Student: The target is a predicted RNA-binding protein, YcfA of the HicA-like family, from Bacillota: MASIKFGDIVKLLKANGFVRVRVSGSHYQYKKAGHKGTVTVPCHGKDIAIGTLLSIEKQSGLSFRQA

The starting antibody Fv is: VH: QVQLPESGPRLVKPSETLSLTCSVSGELVSSSYYRWTWIRQHPGKGLEWIGNIDGSGSTDYSPSLKTRLTISIDTSKNQFYLRLNSATAADTAVYYCAREAAFILSGGRRVYWMDVWGQGTTVTVSS VL: DIVMTQSPLSLPVTPGEPASISCRSSQSLLTPNGLDLLDWYLQKPGQSPQLLIYLASIRASGVPDRFSGSGSGTYFTLKISRVEAEDVGVYYCMQGFKSPYTFGQGTKVEIK

Where does it sit?

Tutor: On the target's helical Asp8, Lys11, Leu12, Ala15 and Asn16, and nearby loop residues including Leu62 and Phe64. Antibody residues are marked HC (heavy chain) or LC (light chain) and numbered sequentially along each; unmarked residues are the target's. Every structure and binding change here is computed, not measured.

Student: The first variant changes HC Asp115 to Asn, LC Ser57 to Thr and LC Ser61 to Tyr. The aspartate has no steady contact; the serines respectively hydrogen-bond Lys11 and graze Ser3 and Ala67. How does binding change?

Tutor: Predicted binding rises, making this the incumbent, the best design so far and the base for further substitutions. HC Asn115 brushes Gln66, LC Thr57 keeps the Lys11 bond, and LC Tyr61 packs against Met1 and bonds its backbone. Any of them could contribute.

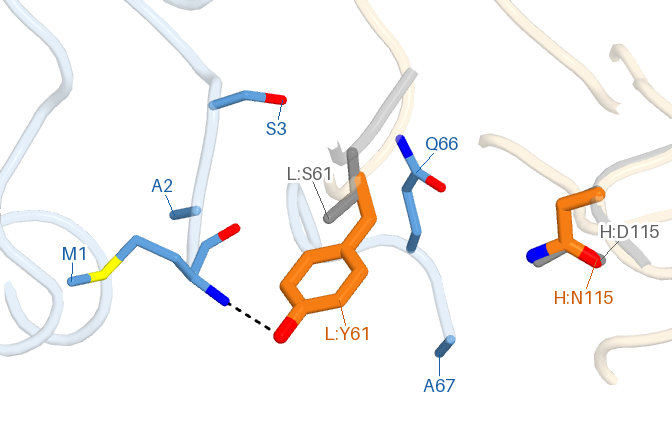
LC Ser61 to Tyr and HC Asp115 to Asn near Met1, Ser3 and Gln66, with old side chains gray, new ones orange and target residues blue. Only one of the repeated predictions is pictured each time, with dashes for its possible hydrogen bonds; the discussion ignores those that don't recur across predictions.

Student: LC Arg59, in CDR-L2, salt-bridges Asp47 but lies near positive Lys5. Does LC Arg59 to Asn retain less affinity?

Tutor: It is predicted to hold more, and becomes the incumbent. LC Asn59 makes a backbone hydrogen bond with Gln66, while LC Ala60 loses one with Ser3. Relieving repulsion may help in this setting.

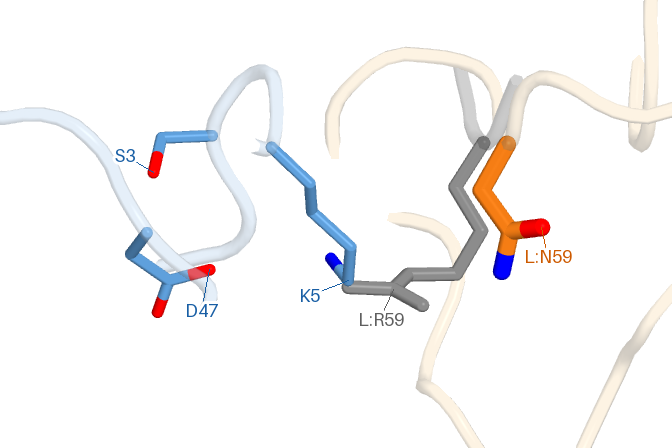
LC Arg59 to Asn with Ser3, Lys5 and Asp47.

Student: Do HC Arg99 to Pro, HC Asn115 to Val and LC Asn33 to Tyr make a stronger partner? The originals respectively graze Ala67, bond Gln66's backbone, and both bond and pack against Ala15.

Tutor: A far weaker one, by prediction, with no reliable pose. Lost hydrogen bonds or a proline-distorted loop could be responsible.

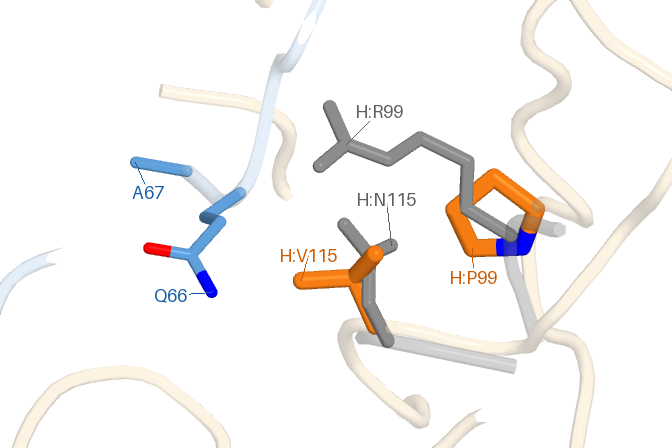
HC Asn115 to Val and HC Arg99 to Pro, overlaid on the incumbent's pose near Gln66 and Ala67.

Student: HC Ile104, in CDR-H3, makes a backbone hydrogen bond with Asn16. Does HC Ile104 to Pro improve binding?

Tutor: Yes, in the model, and it is carried forward. Proline keeps that bond and packs against Leu62. HC Phe103 gains Asn16, LC Leu35 gains Leu12, and HC Ser106 swaps its Asn16 bond for one with Ala15, though LC bonds to Lys11 and Gln66 disappear. The ring probably steadies a well-fitting loop shape.

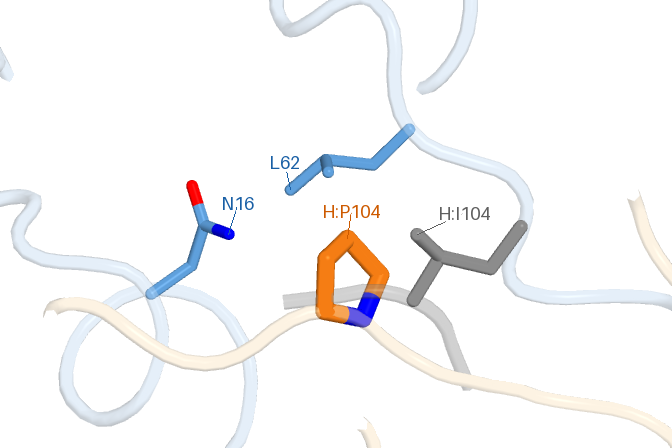
HC Ile104 to Pro beside Asn16 and Leu62.

Student: LC Leu35, in CDR-L1, rests against Lys11, Leu12 and Ala15. Would LC Leu35 to Lys hurt?

Tutor: It is predicted to hurt badly, leaving no dependable pose. A positive charge likely suits neither this greasy patch nor neighboring Lys11.

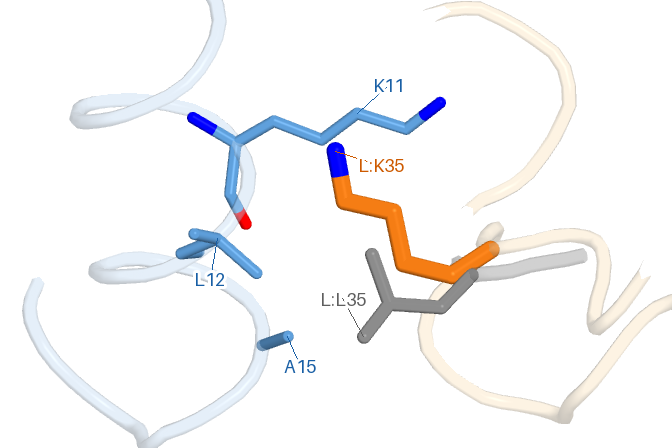
LC Leu35 to Lys, overlaid on the incumbent's pose beside Lys11, Leu12 and Ala15.

Student: HC Phe103 packs against Leu12, Asn16, Leu62 and Phe64; LC Ile58 against Ile4, Asp8 and Leu12; LC Tyr61 skims Met1 and Ser3. What do HC Phe103 to Ile, LC Ile58 to Val and LC Tyr61 to Ser do?

Tutor: They sharply erode predicted binding, and the pose becomes uncertain. Shrinking two hydrophobic side chains plausibly leaves gaps around Leu12.

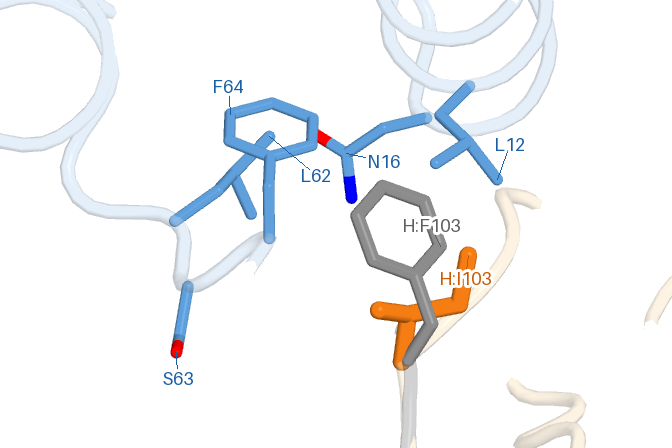
HC Phe103 to Ile, overlaid on the incumbent's pose among Leu12, Leu62 and Phe64.

Student: Is affinity lower with HC Pro104 to Tyr, LC Tyr54 to Met and LC Ile58 to Val? The proline holds Asn16 and Leu62, the framework tyrosine grazes Ile4 and Phe64, and the isoleucine covers Ile4, Asp8 and Leu12.

Tutor: Far lower, by prediction, without a trustworthy pose. A looser loop or thinner packing might explain it.

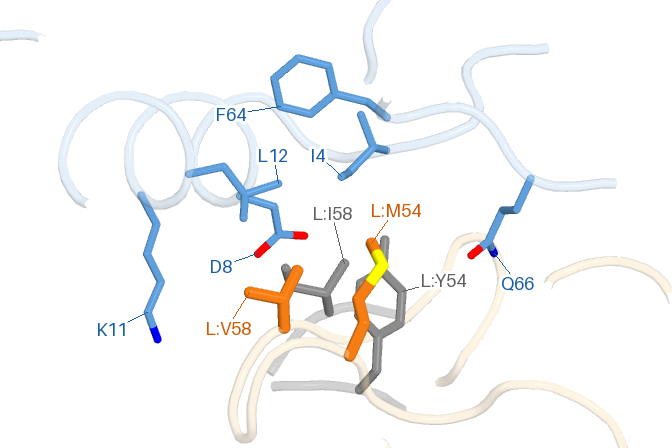
LC Ile58 to Val and LC Tyr54 to Met near Ile4, Leu12 and Phe64.

Student: Does LC Tyr54 to Leu alone, at that light contact with Ile4 and Phe64, give a stronger partner?

Tutor: A weaker one, computationally. Leucine packs against Gln66 instead. The aromatic ring may support the interface more than its contacts suggest.

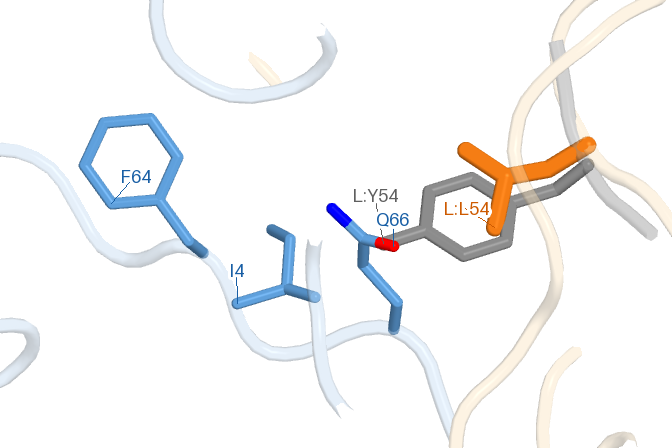
LC Tyr54 to Leu with Ile4, Phe64 and Gln66.

Student: LC Thr57 now just brushes Asp8 and Lys11, LC Ala60 Ser3, and LC Tyr61 Met1 and Ser3. Do LC Thr57 to Ser, LC Ala60 to Tyr and LC Tyr61 to Met improve binding?

Tutor: No, predicted binding worsens. The serine bonds Lys11, but the others merely graze Gln66. HC Phe103 loses Asn16 and LC Leu35 loses Leu12, suggesting loosened central packing.

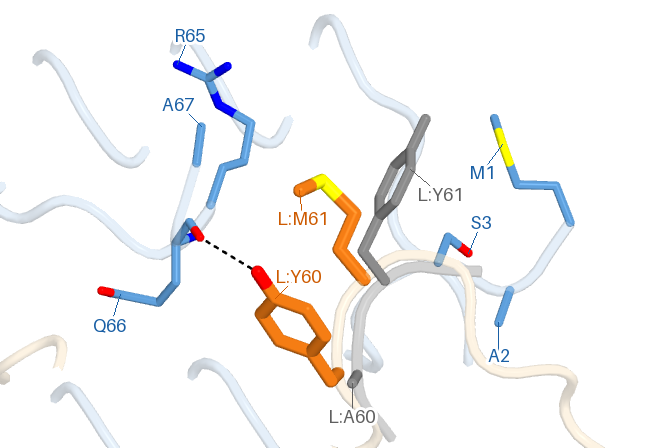
LC Tyr61 to Met and LC Ala60 to Tyr near Met1, Ser3 and Gln66.

Student: Would HC Arg99 to Asn, HC Asn115 to Asp and LC Leu35 to Phe hurt? The first two skim Ala67 and Gln66 respectively; the leucine covers Lys11, Leu12 and Ala15.

Tutor: Severely, the model says, with no credible pose. Phenylalanine may crowd the helix, but the HC charge changes are suspects too.

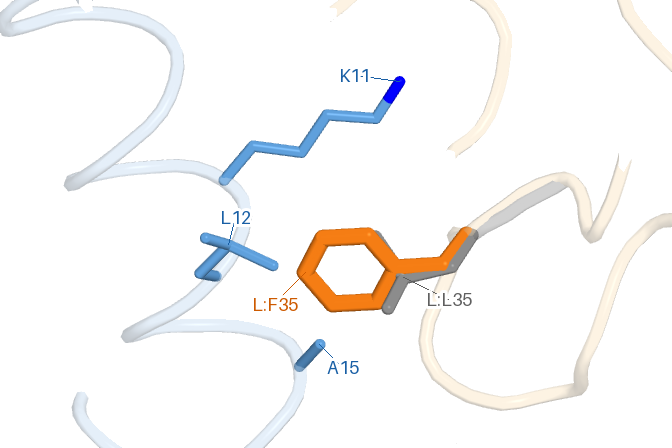
LC Leu35 to Phe, overlaid on the incumbent's pose beside Lys11, Leu12 and Ala15.

Student: How do HC Tyr34 to Asn, HC Phe103 to Val and LC Ile58 to Trp change binding? The tyrosine grazes Gln66; the others flank Leu12.

Tutor: Predicted binding drops steeply, and no pose is convincing. Valine may underfill its hydrophobic patch while tryptophan overfills the neighboring one.

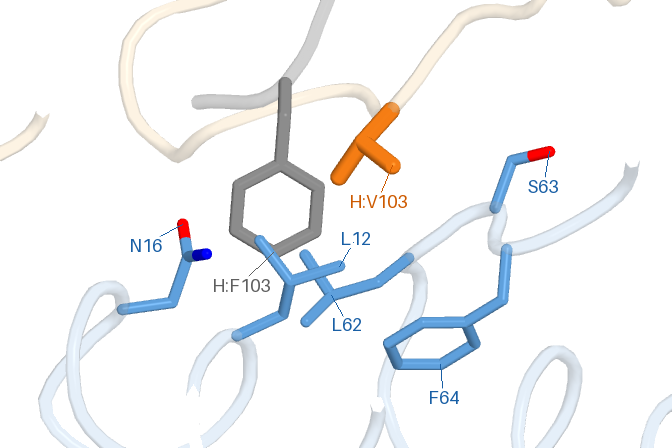
HC Phe103 to Val among Leu12, Asn16, Leu62 and Phe64.

Student: Do HC Leu28 to Ser, LC Thr57 to Ser and LC Tyr61 to Ser retain less affinity? The leucine has no lasting contact; the others brush Asp8 and Lys11, and Met1 and Ser3, respectively.

Tutor: Predicted affinity is about the same, so the incumbent stays. LC Ser57 bonds Lys11, LC Ser61 grazes Ser3 and Ala67, and HC Ser28 stays clear. These positions seem tolerant.

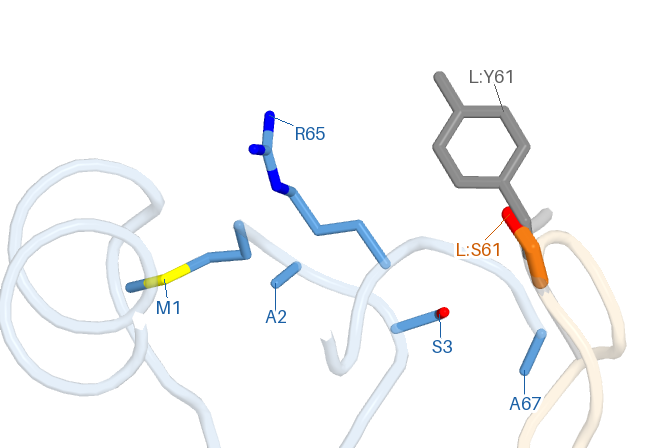
LC Tyr61 to Ser near Met1, Ser3 and Ala67.

Student: HC Ser106 bonds Ala15 backbone to backbone and packs against Asn16. Does HC Ser106 to Phe make a stronger partner?

Tutor: An equivalent one, by prediction, and it isn't kept. Both contacts persist and Gly17 is added, while LC Leu35 loses Leu12. The backbone probably matters most here.

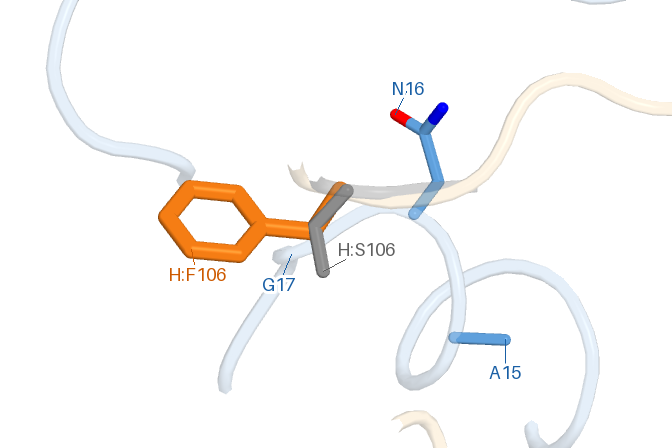
HC Ser106 to Phe beside Ala15, Asn16 and Gly17.

Student: Do HC Ser106 to Ala, LC Tyr61 to Ser and LC Gly96 to Ser improve binding? The serine holds Ala15 and Asn16, the tyrosine skims Met1 and Ser3, and the glycine lacks steady contact.

Tutor: Yes, in the model, giving a new incumbent. HC Ala106 keeps both contacts, LC Ser61 grazes Ser3 and Ala67, and LC Ser96 stays clear. The contacts don't explain the gain.

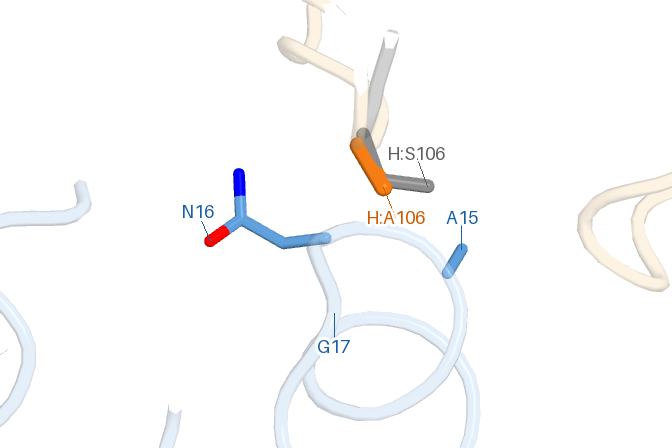
HC Ser106 to Ala beside Ala15, Asn16 and Gly17.

Student: HC Leu105 only brushes Ala15 and Asn16. Would HC Leu105 to Thr hurt?

Tutor: Yes, it is expected to. Threonine packs against Ala15, but LC Asn33 loses its bond to that residue's backbone. Leucine may help position its LC neighbor.

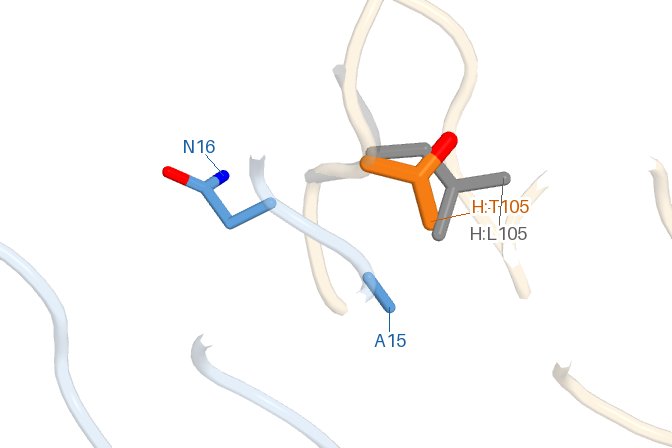
HC Leu105 to Thr beside Ala15 and Asn16.

Student: What about HC Tyr33 to Lys, HC Arg109 to Lys and LC Asn59 to Arg? None of the three currently has steady contact.

Tutor: They boost predicted binding and are kept. The lysines stay clear. LC Arg59 makes a backbone bond with Ser3, again near Lys5, and LC Thr57 bonds Asp8. LC Asp65 loses both a Lys5 salt bridge and an unfavorable approach to Asp47. Credit can't be assigned, but the best choice at LC 59 may depend on context.

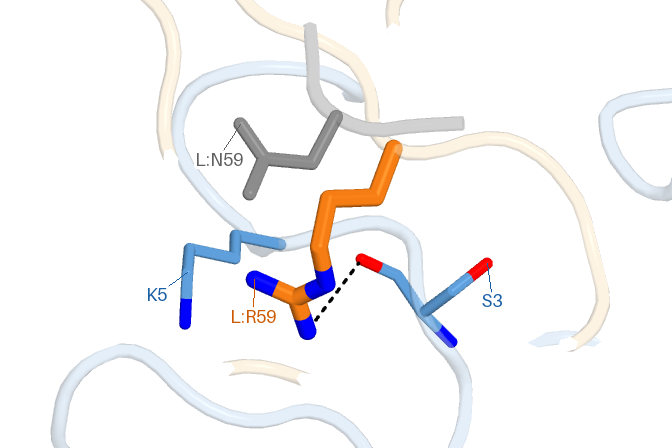
LC Asn59 to Arg with Ser3 and Lys5.

Student: Which design is best overall?

Tutor: That last one, with a confidently modelled interface and far better predicted binding than the start: VH: QVQLPESGPRLVKPSETLSLTCSVSGELVSSSKYRWTWIRQHPGKGLEWIGNIDGSGSTDYSPSLKTRLTISIDTSKNQFYLRLNSATAADTAVYYCAREAAFPLAGGKRVYWMNVWGQGTTVTVSS VL: DIVMTQSPLSLPVTPGEPASISCRSSQSLLTPNGLDLLDWYLQKPGQSPQLLIYLATIRASGVPDRFSGSGSGTYFTLKISRVEAEDVGVYYCMQSFKSPYTFGQGTKVEIK

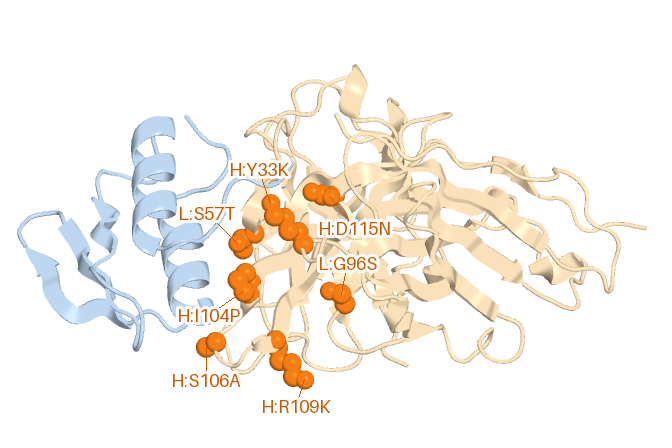
The final complex, target pale blue and binder pale orange, with side chains differing from the start as orange spheres.

Student: What does this target want?

Tutor: The predictions favor fitted hydrophobic side chains around Leu12: aromatic HC Phe103 and aliphatic LC Leu35 and LC Ile58. They favor hydrogen bonds to Ala15 and Asn16, from LC Asn33 and the backbones of rigid HC Pro104 and side-chain-tolerant HC 106. HC Leu105 and LC Tyr54 are worth keeping, with a small hydroxyl side chain at LC 57. They disfavor lysine at LC 35 and resizing the hydrophobic core, though the evidence on size comes only from combined substitutions.